Side-chain changes in a minibinder designed against ArgJ

Target, the bacterial arginine biosynthesis bifunctional protein ArgJ: MTHPKGFFSFGTNIGIKDKTKDFGVIYSEVPCKATAVFTKNNFPGAPVIVGREHIKSGLLQAIVINSKNSNVATGSVGVANSRAICREIGASLGIPETFVLPSSTGVIGVPLPMELILPACAKVKSLLKPGNLEEVAEAIMTTDTRRKVSFRTIKTDKGHATVYGMAKGAGMIEPNMATMLSYIVTDAQIESELYEILKDCVDKSFNCLSIDSDTSTSDTVALLCNGLAGKADPEEFRAALLEICIDLTKEIAKDGEGATKLVEVRVEKAKTAEQARKIGKSILNSPLIKTAIYGGDPNWGRLVMAIGKVFDEPIPFDGLEIYFGGLAVKGAGPDTLKKLSEYLKKNSEIQVDVVLNTGNYGMKFWGCDLTEGYVKENAYYTT

Starting design, a minibinder of 64 residues: SSEEPAISNEELFQAMLAEMRKGGASPEQIELLRSLPPSAQPRKFLEIMNELGAEYQERKARGQ

Predicted complex (target, then binder):
Amino acid sequence: MTHPKGFFSFGTNIGIKDKTKDFGVIYSEVPCKATAVFTKNNFPGAPVIVGREHIKSGLLQAIVINSKNSNVATGSVGVANSRAICREIGASLGIPETFVLPSSTGVIGVPLPMELILPACAKVKSLLKPGNLEEVAEAIMTTDTRRKVSFRTIKTDKGHATVYGMAKGAGMIEPNMATMLSYIVTDAQIESELYEILKDCVDKSFNCLSIDSDTSTSDTVALLCNGLAGKADPEEFRAALLEICIDLTKEIAKDGEGATKLVEVRVEKAKTAEQARKIGKSILNSPLIKTAIYGGDPNWGRLVMAIGKVFDEPIPFDGLEIYFGGLAVKGAGPDTLKKLSEYLKKNSEIQVDVVLNTGNYGMKFWGCDLTEGYVKENAYYTT
Amino acid sequence: SSEEPAISNEELFQAMLAEMRKGGASPEQIELLRSLPPSAQPRKFLEIMNELGAEYQERKARGQ
């Protein structure tokens, strides 16, 4: 794999989990221009509280991540622990503690095992290897079945830069687990506003993902640019970053518990971007639609119900068009319904197109199917 | 069989009712939906929900 210049990392087991990696560090040999998009939850986890403070300078040089324990609902002790982690990493690496971004994911309400974490922080310098970012992608996993990475190469005034992204998340119904973390690192120098670029890419990718933890306390997307490969065109960087964020979003959707299919919903001809988002999210969050897709059931009434339940976005029925795999579903006869069922059963990637005919906005959303066994076993319906 | 839905028509109907009740549907609107065959219910559901949403927006615009 191609890694950006001047980044060092490791992922290891420090005893938080039984056997698999549970602790990771990403370090840049020089300070990075940095930005982040954090959860909007009013009760964010301790690492988010500390991370918001540290990102204010626009400079980071390290990220420290543990899995299995989210450090959420741990009170002032949890915040003090996140600060202590950043302080120890900073001391070990000879950098300001405010240049360290802390991150934790996992079980809520359990204090961090600081007797394991602090000794690991003290050894960071001896554990770091050039690149090695895949070990961090493994260390951040919780319910994920696999690591999620994506990279692109872009041009610079000195040659080429690498943009490397990782993520964790699995589209899970698990109220005690943080759902999404993503870290993007690059050796490109980007002179435009990083936050505006990152926010735009996040809004077109991770924020278009159907996951059950819209109240997550830990969601973080961070971008670090160390500039060692020279200046890049900001629009070429934006395009590469968007492609990486979409790749990672699709991998999270595919890795959902009980998922057998990736579902892409394209909402077209919406009145506003907000209308498109409400409709697309309602469709992908519907257990009735997820189970119909799994079962090969082209039941367009479930789509109409998901659209109609968006109370504040009225959609006239006569203008509404719905397609599965390019085949129209409204008023479909038996032959077309059979083809639709075969399409759903045959394919692992499902295209749903919804044309609202209320305006000119278009937007894409990603999610997964859901087995009927999963729904029945969990005995869970949302009203 | 291939013509029977994976989730029953009754389950879909009950989900539609739950959403209509949240939107403030009248007993008359609920009975109207109930009186229709399953194949006609999605269209009527959407029409009722659009009416309820429009009434809500009108009240909000008048400060009510």

The site centered on a helical stretch of ArgJ from Trp300 to Lys309 and the following loop, which carries Phe311, Asp312 and Pro314. The binder's first helix laid Leu12, Ala15 and Met16 against target Met305, while its third helix ran from target Trp300 and Phe317 across to Phe311. Every structure and binding outcome described here came from computation rather than experiment. Each candidate was compared with the parent sequence, the best design up to that point.

The first candidate combined G23I and N50Y, and our model suggested that the pair severely hindered recognition of ArgJ. Gly23, in the binder's first helix, had only grazed target Phe311. Asn50, in the third, had rested on target Pro314 and hydrogen-bonded to the backbone of Ile315. A tyrosine may be too long to replace that bond, but the candidate could not be placed reliably, and neither mutation was tested alone.

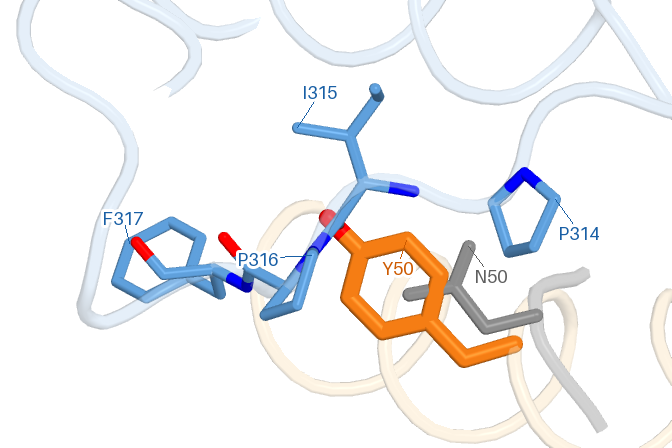
N50Y laid onto the parent's pose, with the old side chain gray, the new one orange and target Pro314, Ile315, Pro316 and Phe317 blue. Only one of the repeated predictions is pictured each time, with dashes for its possible hydrogen bonds; a bond that most other predictions lack is treated as absent in the text.

Between the parent sequence and a candidate carrying E19K and P42A, the better predicted binder was the parent, by far. Binder Glu19 had lain against target Lys309, and binder Pro42 against target Trp300, Gly301 and Val304. No dependable complex emerged after the change. Lysine would put like charges together and alanine would offer less surface than the proline ring, so either could have contributed.

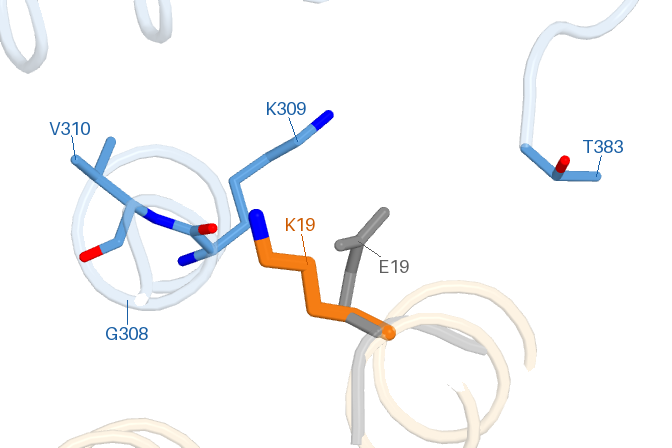
E19K laid onto the parent's pose, near target Gly308, Lys309 and Val310.

With P42R alone, predicted binding diminished. The arginine, in the binder's third helix, kept proline's contacts with target Trp300, Gly301 and Val304 and added a hydrogen bond to Asn299. Binder Phe45 also gained contact with target Val304. These contacts did not explain the loss, although a compact, rigid ring may cost less to hold in place than a long, charged chain.

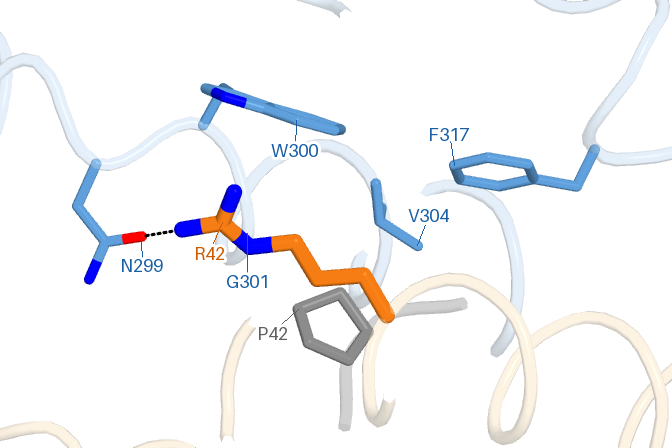
P42R among target Asn299, Trp300, Gly301, Val304 and Phe317.

Given G23H and Q57K, the binder was expected to bind ArgJ better, and this candidate became the parent sequence. His23 settled against target Phe311, offering a ring where glycine had no side chain. In the third helix, Gln57 had scarcely reached target Asp312, whereas Lys57 lay against it and hydrogen-bonded to its backbone, bringing a positive charge near an acidic residue. Both changes made chemical sense, but their contributions could not be separated.

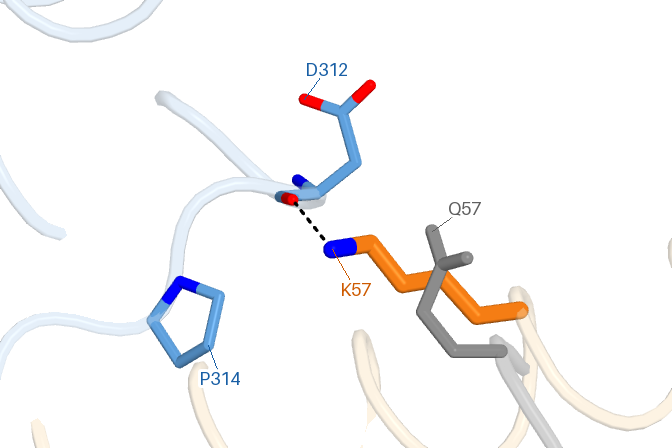
Q57K beside target Asp312 and Pro314.

Next came L12Y, E19R and L46R, which the model indicated would greatly impair recognition. Binder Leu12 had fitted against target Gly301, Arg302 and Met305, and binder Leu46 against the hydrophobic target residues Val304, Ile307 and Phe317. With no trustworthy pose for the candidate, the causes could only be inferred. Tyrosine might have crowded the target helix, Arg19 might have repelled target Lys309, and Arg46 would have brought charge into a nonpolar patch.

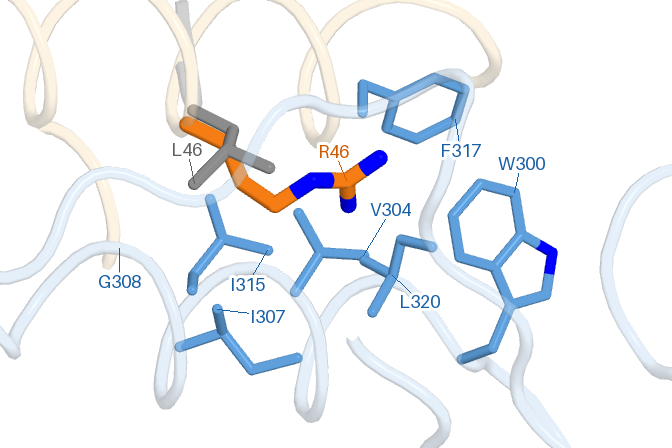
L46R laid onto the parent's pose, with target residues including Val304, Ile307 and Phe317.

Of the parent sequence and the candidate with E4N, I7V and M16Y, all in the first helix, the parent was predicted to bind much better. Asn4 brushed the target around Asp297, where Glu4 had made no lasting contact. Val7 still touched target Arg302 but lacked isoleucine's contact with Leu288 and its backbone hydrogen bond to Arg302. Tyr16 stayed on target Met305, as methionine had, and added a hydrogen bond to the backbone of Gly301. The shorter valine or the bulkier tyrosine may have spoiled the fit despite that new bond.

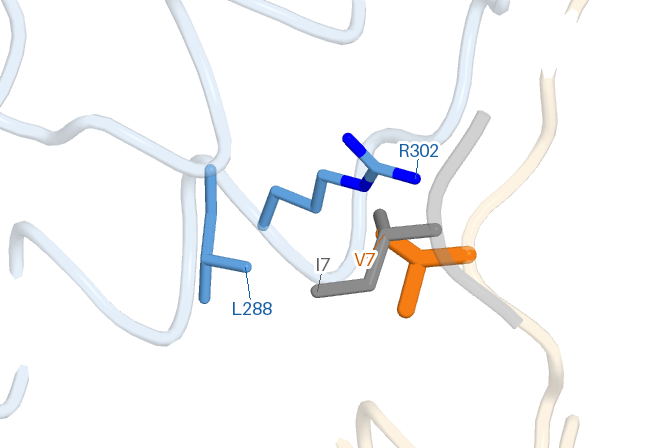
I7V beside target Leu288 and Arg302.

For the P5Q mutant, computed binding improved, and the mutation was carried forward. Pro5, near the binder's N-terminus, had touched target Glu372, while Gln5 had no steady partner. The pose shifted: binder Ile7 lost its hold on target Leu288 and Arg302, and that arginine instead formed a hydrogen bond with binder Ser8 and a salt bridge with binder Glu11. The benefit appeared indirect, perhaps because removing proline freed the backbone to adopt this arrangement.

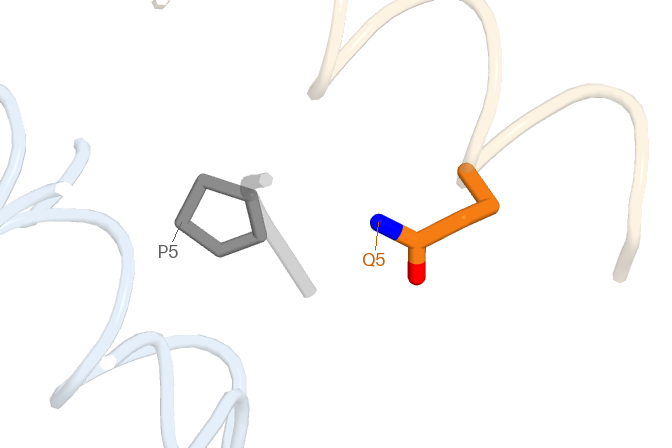
P5Q, with the old binder laid onto the new pose and no target residue close enough to be drawn.

A binder given G53Y alone was likely, by the prediction, to bind far worse. Gly53, in the third helix, had made only glancing contact with target Phe311, and the tyrosine candidate had no convincing placement. A large ring may have been hard to accommodate among the neighboring side chains of this parent sequence.

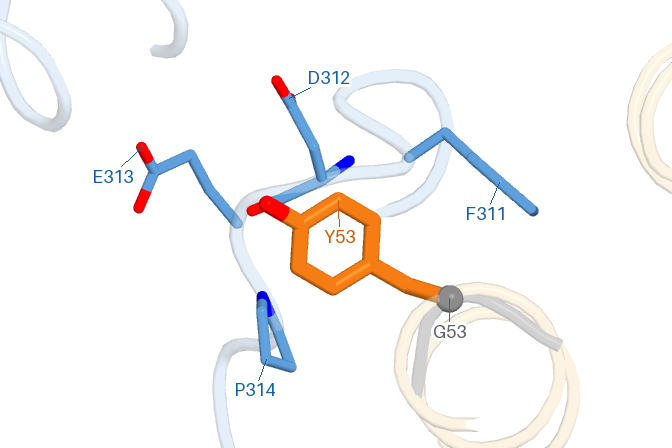
G53Y laid onto the parent's pose, beside target Phe311, Asp312, Glu313 and Pro314.

Our model suggested that L46W, M49Y and K57H together strongly hindered recognition. In the parent's third helix, Leu46 had covered target Val304, Ile307 and Phe317, Met49 had met target Gly308 and Phe311, and Lys57 had bonded to target Asp312. The new contacts could not be assigned with confidence. Two bulky aromatics may have overfilled the middle of the interface, though the histidine could also have played a part.

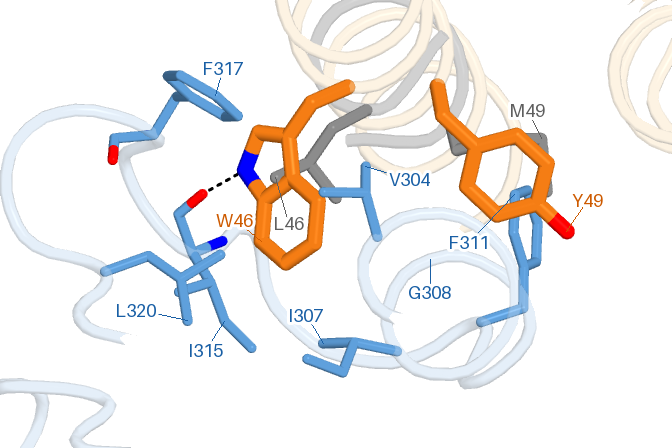
L46W and M49Y, with target residues including Val304, Gly308, Phe311 and Phe317.

When a candidate with A15N, R43N and G53D was set against the parent sequence, the prediction heavily favored the parent. Binder Ala15 had touched target Met305, binder Arg43 had lain on target Phe317 and formed a salt bridge with Asp318, and binder Gly53 had skimmed target Phe311. None of their replacements held a contact. The pose moved, also parting binder Met49 from target Gly308 and binder Lys57 from target Asp312. Short polar side chains seemed poor substitutes here for nonpolar packing and a charge pair.

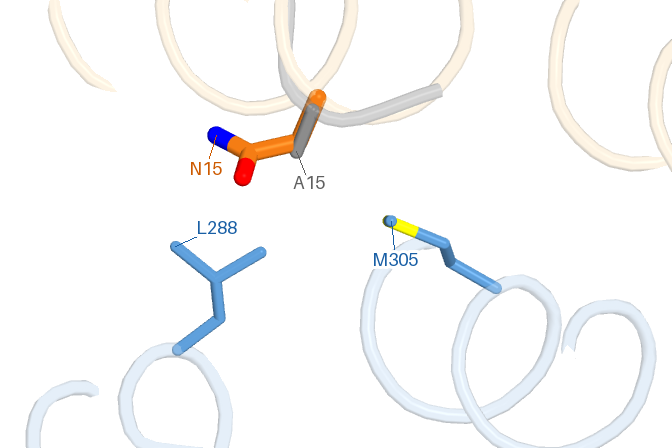
A15N near target Leu288 and Met305.

In the E19V mutant, modelled binding fell sharply. Binder Glu19 had lain alongside target Lys309, and with valine no reliable pose was found. This single mutation showed that the position mattered in its own right. Glutamate probably suited it through length and opposite charge, while valine is short, uncharged and less favorable in a helix. The same reading fitted the earlier lysine and arginine candidates.

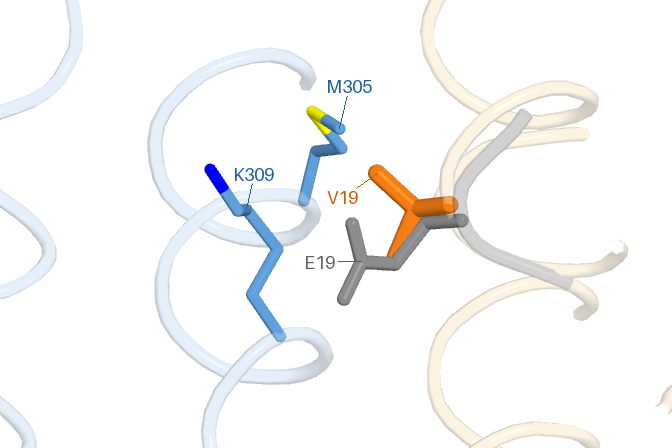
E19V laid onto the parent's pose, near target Met305 and Lys309.

Given S8F and G53Y, the binder was expected to bind much more weakly. Its Ser8 had hydrogen-bonded to target Asn299 and Arg302, which a phenylalanine side chain cannot do. Phe8 instead met target Lys56 and Ser57, while Tyr53 lay against target Glu29 and Val30 and hydrogen-bonded to the glutamate. Contacts with target Gly308 and Asp312 disappeared, suggesting that the binder had left its site for another surface.

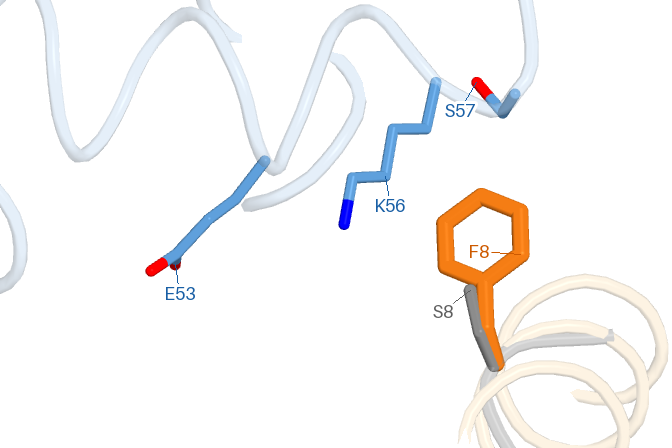
S8F, with the old binder laid onto the new pose, near target Glu53, Lys56 and Ser57.

For E11I, G53Y and K57Q, the model pointed to enhanced recognition, and this candidate became the parent sequence. Tyr53 spread across target Phe311, Asp312 and Pro314, a surface glycine had left largely uncovered, and binder Glu19 gained contact with target Met305. There were losses too. Ile11 only brushed target Leu288 and Arg302, giving up glutamate's salt bridge, Gln57 let go of target Asp312, and binder Met49 left target Gly308. Since G53Y alone had fared badly, its effect depended on the accompanying mutations. Positions 53 and 57 lie about a helical turn apart, so tyrosine and lysine may have competed for the same part of the target loop, although a role for E11I was not excluded.

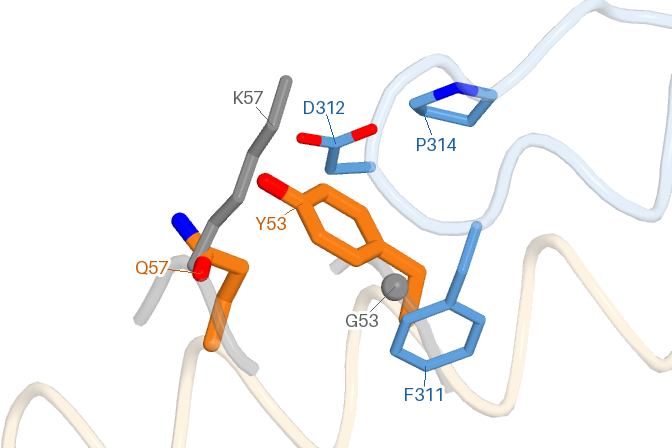
G53Y and K57Q beside target Phe311, Asp312 and Pro314.

Between that parent sequence and a candidate with L33Q, S39E and M49Q, the parent was by far the better predicted binder. Position 33, in the binder's second helix, had no steady target contact before or after, and Glu39 merely grazed target Trp300 where serine had had no partner. Gln49 kept only faint contact with target Gly308 and Phe311, whereas methionine had rested on the phenylalanine ring. The pose shifted, and binder Ser8 lost its hydrogen bond to target Asn299. Weaker nonpolar packing was a plausible cause, but L33Q might also have disturbed the binder's own fold.

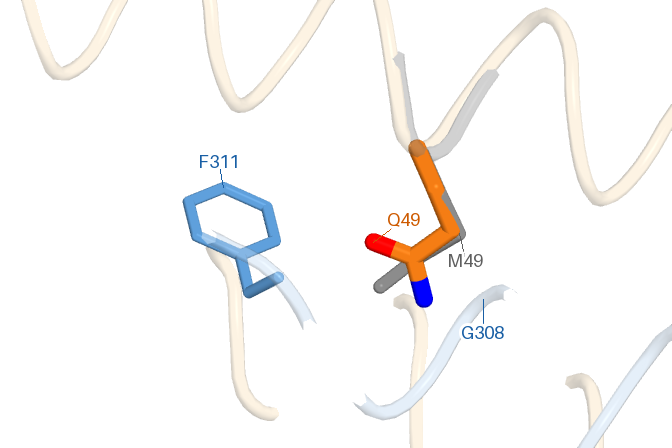
M49Q beside target Gly308 and Phe311.

The best design of the series was the candidate made with E11I, G53Y and K57Q. It differed from the start by P5Q, E11I, G23H and G53Y, position 57 having returned to glutamine. It ranked far above the starting design in predicted binding, and its interface was modelled with confidence.

Final sequence: SSEEQAISNEILFQAMLAEMRKHGASPEQIELLRSLPPSAQPRKFLEIMNELYAEYQERKARGQ

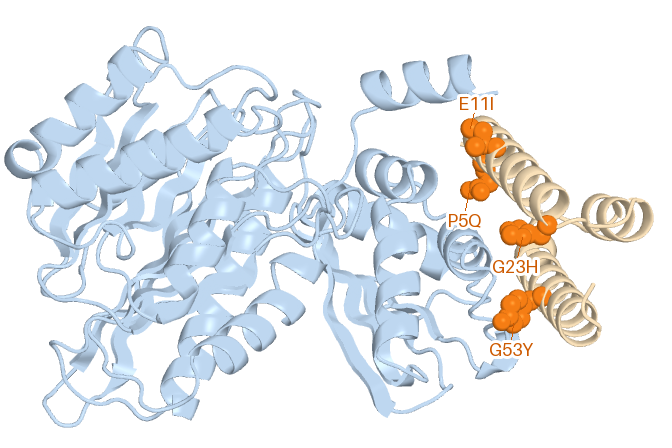
The final complex, with ArgJ pale blue, the binder pale orange and the side chains that differ from the start as orange spheres.

The predictions favored a closely fitted, nonpolar center: binder Leu12, Ala15, Met16 and Phe45 around target Met305, and binder Pro42 and Leu46 on target Val304. They also favored surrounding target Phe311 with binder His23, Met49, Leu52, Tyr53 and Tyr56, with the caution that Tyr53 succeeded only alongside Ile11 and Gln57. Around these patches, the preferred binder residues were polar and matched to a partner: Ser8 and Asn9 bonding near target Asn299, Glu19 beside target Lys309, Arg43 paired with target Asp318, and Asn50 bonding to the backbone of target Ile315.

The clearest changes to avoid, each tested alone, were valine at binder position 19, arginine at 42, and tyrosine at 53 with Glu11 and Lys57 still present. On the weaker evidence of combined mutations, the predictions also disfavored positive charge at 19 or 46, large aromatics at 8, 12, 16, 46, 49 or 50, and polar amides in place of Ala15, Arg43 or Met49.